The surface that the binder covered on its target, the copper chaperone PCu(A)C from Reinekea, was a stretch of methionine-rich strands bordered by loops carrying proline, glycine and a few charged side chains. The binder was a 93-residue minibinder that laid two helices across it.

Target sequence: MKKQIFAWGLLLLSAISTFAADNNITIHHAWARPSAPGAPSAGFMTVVNQGQQDDVLLSVEGDFAARLELHLSSMVEGVMKMEHQQEGIVIPAGETIMFKPGGYHLMFMGLAKNFELGETYVVELTFRDAGVMTLSLPVQQAPESSH

Starting design: MSEVERELKEVDRELNRIDDRMETLFPIMYYLKKRLKRVEASGSGSEEEARRLRSLMDGVNKEGREVVKEEAEAEALRAALRRERRRERRRRQ

Predicted starting complex, target first:
Amino acid sequence: MKKQIFAWGLLLLSAISTFAADNNITIHHAWARPSAPGAPSAGFMTVVNQGQQDDVLLSVEGDFAARLELHLSSMVEGVMKMEHQQEGIVIPAGETIMFKPGGYHLMFMGLAKNFELGETYVVELTFRDAGVMTLSLPVQQAPESSH
Amino acid sequence: MSEVERELKEVDRELNRIDDRMETLFPIMYYLKKRLKRVEASGSGSEEEARRLRSLMDGVNKEGREVVKEEAEAEALRAALRRERRRERRRRQ
């Protein structure tokens, strides 16, 4: 009886840990695009901060590429700009930041092999306050929710 | 499905195609910028190759401007259709 009650209590507590008050970051709709041989690839996701404080996505790591970077792509005065986000990407309190083509993305350079449909790659994202989050990126075509 | 709802699905498909075009352009531009930087830094690259890379980059920028224009037009249409759908739903209530 005590052993069973203790085990159920632990299961309930594990659900609570998902919503730590200081760092309420959740990630949705993660995916990676397929790549041609020798070309870089990219990852996309939707990052939601339901916490009371801004957070910062500082870095991305993985073992399938020589370099993994946070990038912002934009059109500025008719010119395509691509900027490595060396200081990270701010995720404001209460906001949703959508990573999409022509915006923020995870950039994967020097791939060990090209990305093919149906594969899955794993990255670790480091947030200033939320810490390290593991993210699976299925290789697929852009989902309709990208808009 | 109403006519407005059919038109919304069509506009959403167009927006997805636009996203695919933009997704293609940025990796190309990244590659071209990287090659140009290497050619300019090496001093052994030809001025002809640098001019060719800049010309290709100008073409990619031109295509990017067209994609942005198409996106803006499609988004404006979608916003108008969403307003019409809300009006139709209110009329039915």

All structures and effects on binding described here were computed, and none was measured.

In the starting model, the binder's first helix set Leu25, Phe26, Met29 and Tyr30 against the target's methionines, while binder Glu23 paired with target Arg33. From the second helix, Asn61, Arg65 and Val68 met the target segment running from Met75 to Met80.

The first trial was R65M. Taken alone, this variant was predicted to bind about as tightly as the starting design. Arg65, on the binder's second helix, had rested against target Gly78 and hydrogen-bonded to its backbone. Methionine gave up the bond but preserved the contact, which suggested that a long nonpolar side chain could compensate through packing. Arg65 stayed.

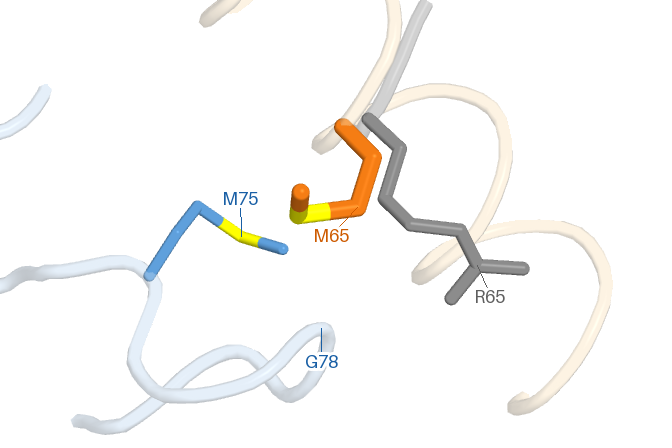
R65M beside target Met75 and Gly78, with the old side chain in gray, the new one in orange and target residues in blue. Only one of the repeated predictions is pictured each time, with dashes for its possible hydrogen bonds; a bond that most other predictions lack is treated as absent in the text.

N61Q+E71D was evaluated next, and the computed call on binding was unfavorable. Binder Asn61 had touched target Val79 and hydrogen-bonded to the backbone of Met80, whereas binder Glu71 only grazed target His147. The variant could not be placed reliably, so its contacts were unknown and the loss could not be divided between the replacements. Both were dropped.

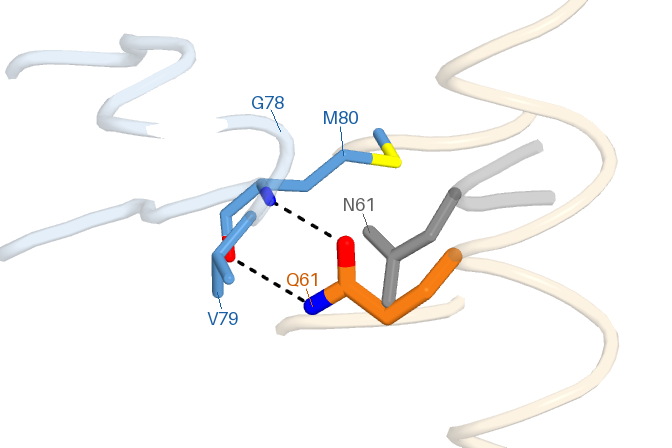
N61Q with target Gly78, Val79 and Met80.

L15Y+Y30E was expected to leave the binder far less able to bind. On the first helix, Leu15 had lain against target His147, and Tyr30 had covered target Pro40, Met82, Met107 and Met109. No dependable structure emerged for the pair, which was discarded. A carboxylate would plausibly be costly on such a nonpolar patch, although the larger residue at binder position 15 may also have contributed.

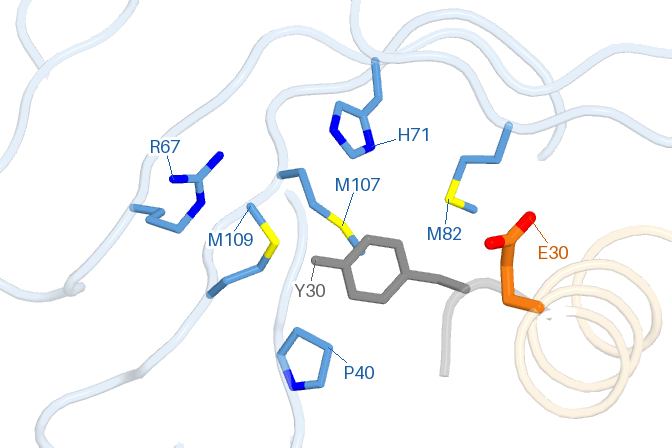
Y30E with target Pro40, Arg67, His71, Met82, Met107 and Met109.

Against the best design so far, still the starting one, N16H likely tied on predicted binding. Binder Asn16 had contacted target Glu144, and the histidine ring reached Ala142 and Pro143 as well, while binder Glu23 lost touch with target Phe44. Wider contact at this edge brought no evident net benefit, and Asn16 remained.

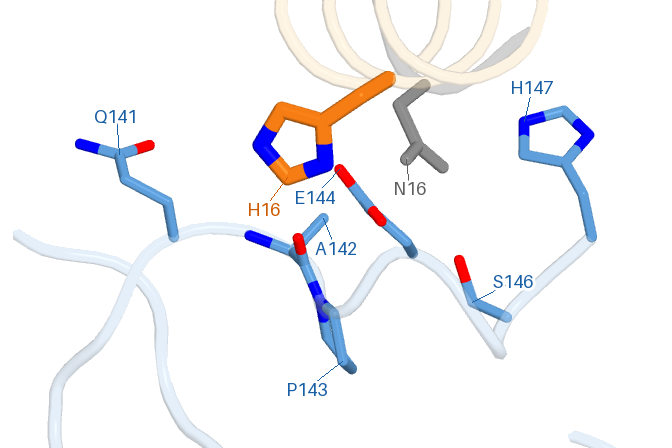
N16H near target Ala142, Pro143, Glu144 and His147.

On its own, R65H was predicted to bind less tightly than the best design so far. Its position on the target was too uncertain to interpret. Histidine is shorter and less flexible than arginine or methionine, so it may have been unable to lie against target Gly78 as they did. It was not retained.

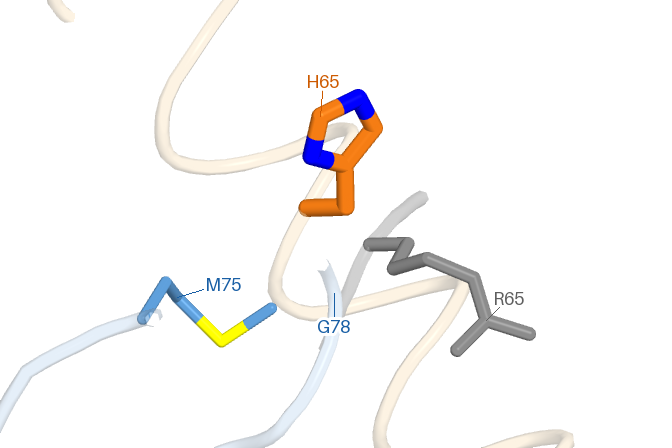
R65H with target Met75 and Gly78.

When E23M was evaluated, the predicted effect on binding was favorable. Glu23, on the binder's first helix, had formed a salt bridge with target Arg33 while also lying against Phe44 and Pro101. Methionine kept all three neighbors without the charge pair, and binder Asp19 and Met22 gained contact with target Pro101. The site apparently rewarded a nonpolar side chain more than a salt bridge, perhaps because a carboxylate must shed water to sit among rings. E23M was carried forward.

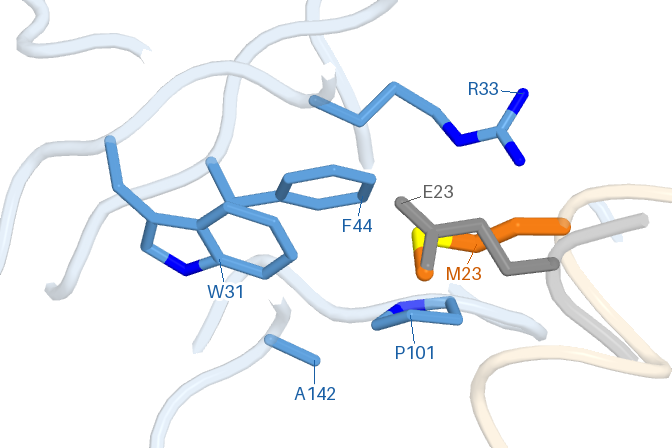
E23M among target Trp31, Arg33, Phe44 and Pro101.

N61Q, now tried singly, was expected to leave the binder much less able to bind. Glutamine still touched target Val79, still hydrogen-bonded to the backbone of Met80, and added packing against that methionine. Binder Met29, however, lost its own contact with target Met80. The extra methylene may have disturbed a close fit, though the contacts hardly explained so large a loss. Asn61 was kept.

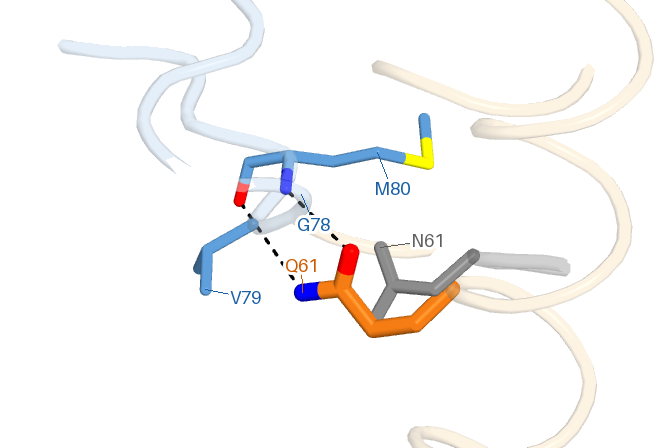
N61Q beside target Gly78, Val79 and Met80.

Against the best design so far, R65S likely lost on modelled binding. Binder Arg65 had by now been lying along both Met75 and Gly78 of the target, with its hydrogen bond intact. Serine scarcely reached either. New salt bridges from binder Glu71 and Glu75 to target Lys100 apparently did not make up the difference, and the variant was set aside.

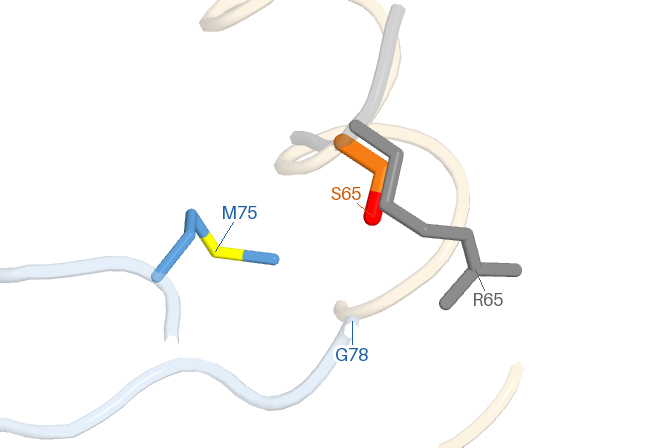
R65S with target Met75 and Gly78.

Taken alone, R82M was predicted to bind about as tightly as the best design so far. Arg82, far along the binder's second helix, had only brushed target Ser146, and methionine found no lasting partner. A neutral result suited so peripheral a position, and the replacement was not adopted.

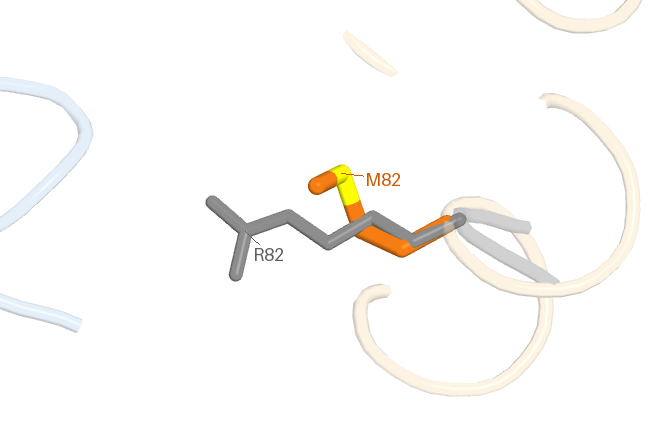
R82M, with the old binder laid onto the new pose and no target residue near enough to draw.

G64A was evaluated, and the computed call was strongly unfavorable. Binder Gly64 had sat just within reach of target Met75 and Met80. The added methyl group pressed against both, while binder Val68, Met22 and Phe26 lost contact with target Met75, Pro101 and Lys81, respectively. Glycine probably left the room that the helix needed to approach closely, so even a small side chain could act as a wedge. Gly64 stayed.

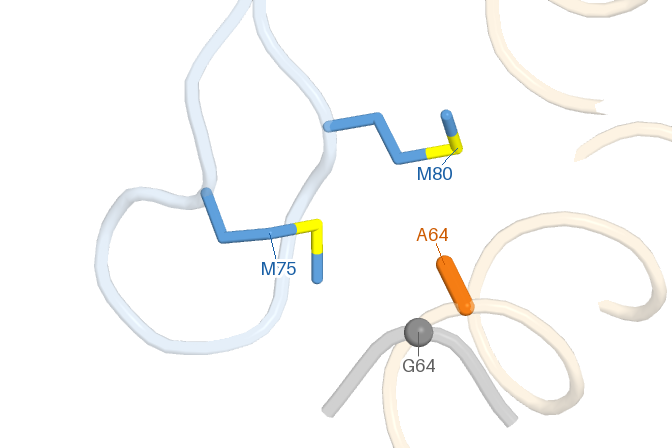
G64A with target Met75 and Met80.

R65Q was expected to leave the binder less able to bind. Glutamine preserved the hydrogen bond to the backbone of target Gly78 but lost the packing against that residue and Met75. Methionine had earlier kept packing without the bond and tied, so the comparison suggested that packing mattered more at binder position 65. Arginine was retained.

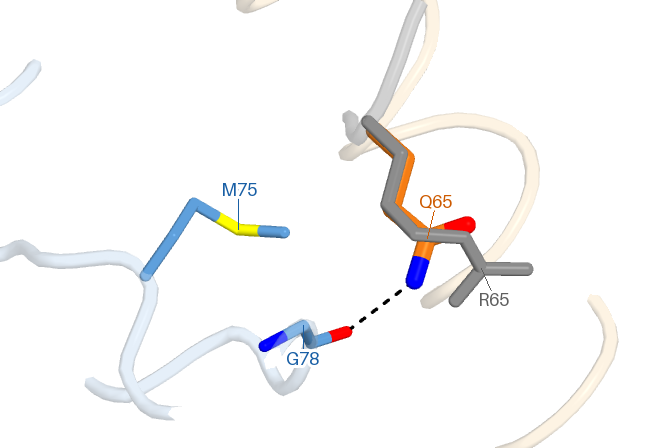
R65Q beside target Met75 and Gly78.

Compared with the best design so far, M23Q likely lost on predicted binding. Glutamine stayed against target Arg33 and Pro101 but exchanged Phe44 for Trp31. Both glutamate and glutamine had now fared worse than the similarly sized methionine, which pointed to nonpolar character, beyond mere removal of charge, as the useful property. Binder Met23 remained.

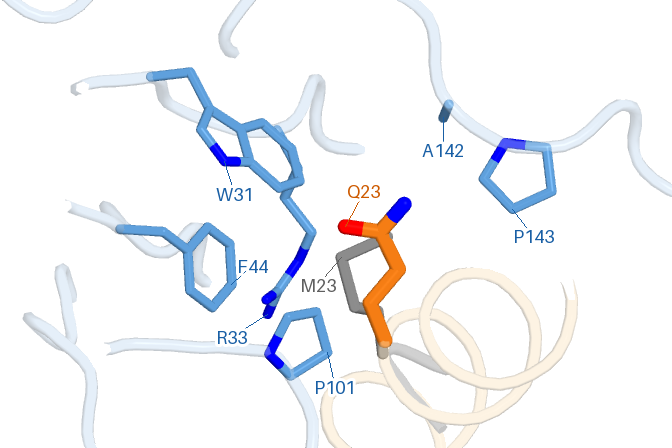
M23Q among target Trp31, Arg33, Phe44 and Pro101.

Taken as a pair, F26R+V60M was predicted to bind far less tightly than the best design so far. Binder Phe26 had been surrounded by target Ser73, Ser74, Met80, Lys81 and Gly102, while binder Val60 only skimmed target Met80. The variant had no trustworthy placement and was discarded. Exchanging a central ring for a charge was a plausible cause, but crowding by the new methionine could not be excluded.

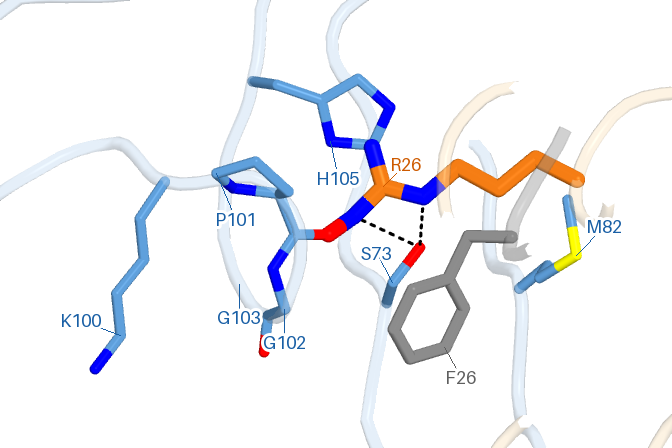
F26R near target Ser73, Met82, Pro101, Gly102 and His105.

F26Y+P27L was evaluated, and the predicted effect on binding was favorable. Binder Tyr26 kept the neighbors of the old ring and added target Met82 and Pro101. Binder Pro27 had made little contact, whereas leucine reached target Pro40 and Met107. Binder Met23 also gained target His105. Fuller coverage of the nonpolar surface may have helped, as may the removal of a proline, which interrupts helical hydrogen bonding. Both replacements were carried forward.

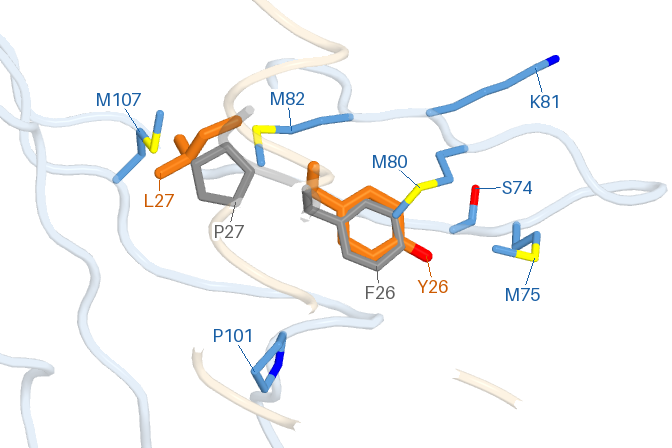
F26Y+P27L with target Ser74, Met75, Met80, Met82, Pro101 and Met107.

R82E was expected to leave the binder better able to bind. In the best design so far, binder Arg82 had formed a salt bridge with target Glu144, whereas glutamate had no persistent target contact. Elsewhere, binder Leu15 came against target His147, and binder Asn16 hydrogen-bonded to it. The end of the target chain may have settled differently, but the local contacts did not explain the gain, and methionine here had been neutral in an earlier design. R82E was kept.

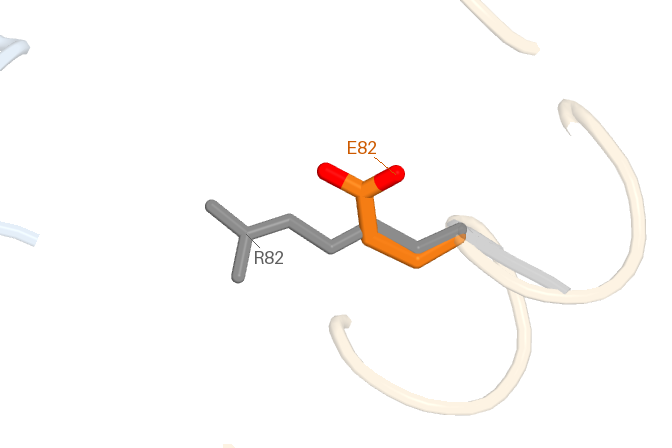
R82E, with the old binder superimposed on the new pose and no target residue close enough to show.

Against the best design so far, L27A likely lost on computed binding. Binder Leu27 had reached target Pro40 and Met107, and alanine held on to neither. Binder Asn16 also lost its hydrogen bonds to target Ala142 and His147. Since alanine suits a helix well, the result implied that leucine offered useful bulk beyond simply replacing proline. Leu27 stayed.

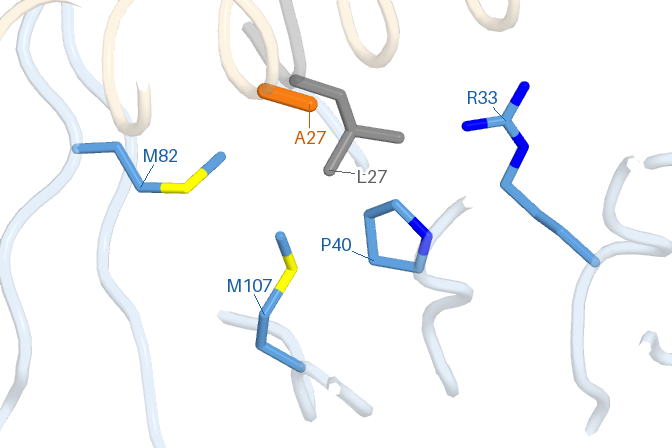
L27A with target Arg33, Pro40, Met82 and Met107.

Taken together, D12Y+D19A+M22L+Y30W was predicted to bind more tightly than the best design so far. All four lay on the binder's first helix. Tyr12 rested against target Glu144 and His147, where aspartate had hardly reached the histidine. Ala19 kept contact with target Pro101 but gave up a hydrogen bond to His147. Binder Leu22, like the methionine before it, made only glancing contact. Binder Trp30 covered target Met82, Met107 and Met109, without tyrosine's contact with His71. Broad rings pair well with methionine sulfur, but no single replacement could be credited, and all four were carried forward.

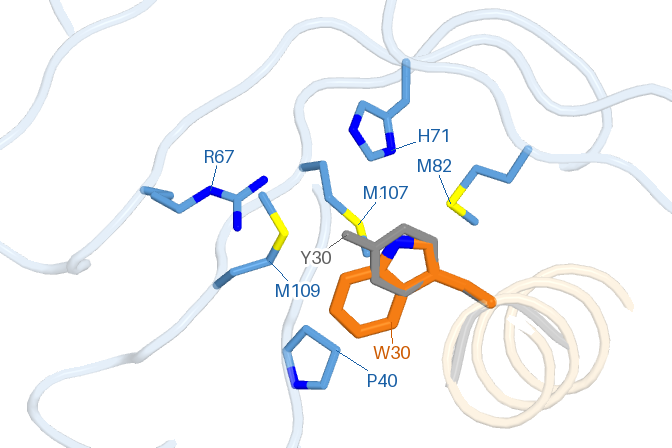
Y30W with target His71, Met82, Met107 and Met109.

Y12W+L22F was evaluated, and the computed call on binding was strongly unfavorable. Binder Trp12 left target Glu144 and His147 for His29 and Ser145, and binder Phe22 pressed into target Ser73, Met80, Pro101 and Gly102. The binder shifted: its Leu25 lost target Met80, and its Tyr26 traded a hydrogen bond to the backbone of target Ser74 for one to His71. One or both larger rings probably forced a poorer fit, and neither was kept.

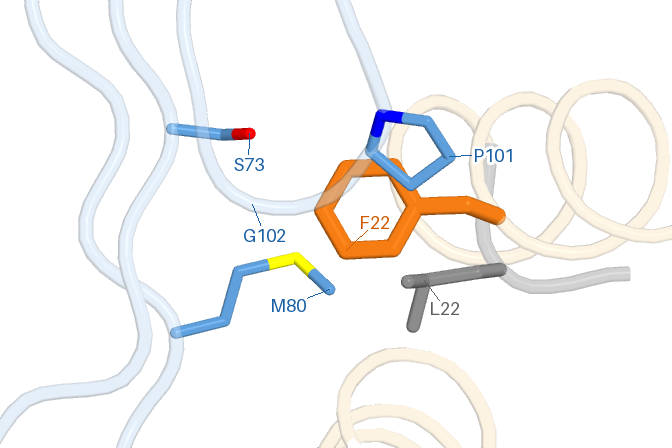
L22F with target Ser73, Met80, Pro101 and Gly102.

The best design overall carried D12Y+D19A+M22L+E23M+F26Y+P27L+Y30W+R82E. It was predicted to bind far better than the start, with a confidently modelled interface.

Final design: MSEVERELKEVYRELNRIADRLMTLYLIMWYLKKRLKRVEASGSGSEEEARRLRSLMDGVNKEGREVVKEEAEAEALRAALERERRRERRRRQ

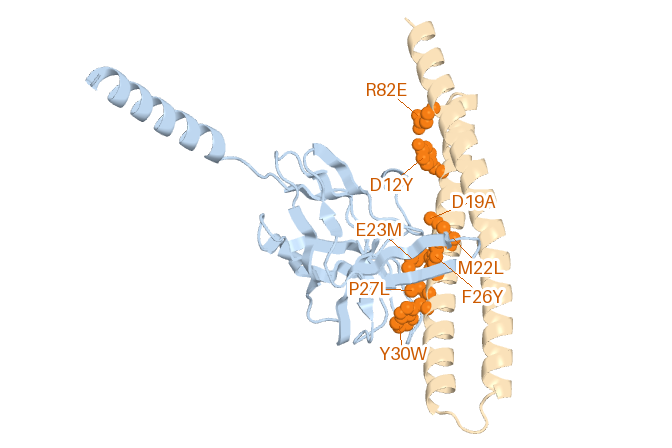
The whole final complex, with the target in pale blue, the binder in pale orange and side chains that differ from the start as orange spheres.

For this target, the predictions favored a first helix with a well-fitted nonpolar face. That meant methionine at binder position 23 against target Phe44 and Pro101, an aromatic ring at 26 beside target Met80, leucine at 27 reaching target Met107, and another ring at 30 over target Met82, Met107 and Met109. Polar contacts surrounded this core in the final model, where binder Tyr26, Lys33 and Asn61 hydrogen-bonded to the target's backbone and binder Asp20 and Thr24 engaged target Arg33. On the second helix, the predictions favored asparagine at 61, glycine at 64, a long, flexible arginine or methionine at 65 and, for unclear reasons, glutamate at 82.

They disfavored polar side chains at binder position 23, shorter ones at 27 or 65, and added bulk at 61 or 64. Charges at 26 or 30 and larger rings at 12 and 22 also appeared worth avoiding, although that evidence came only from combined replacements.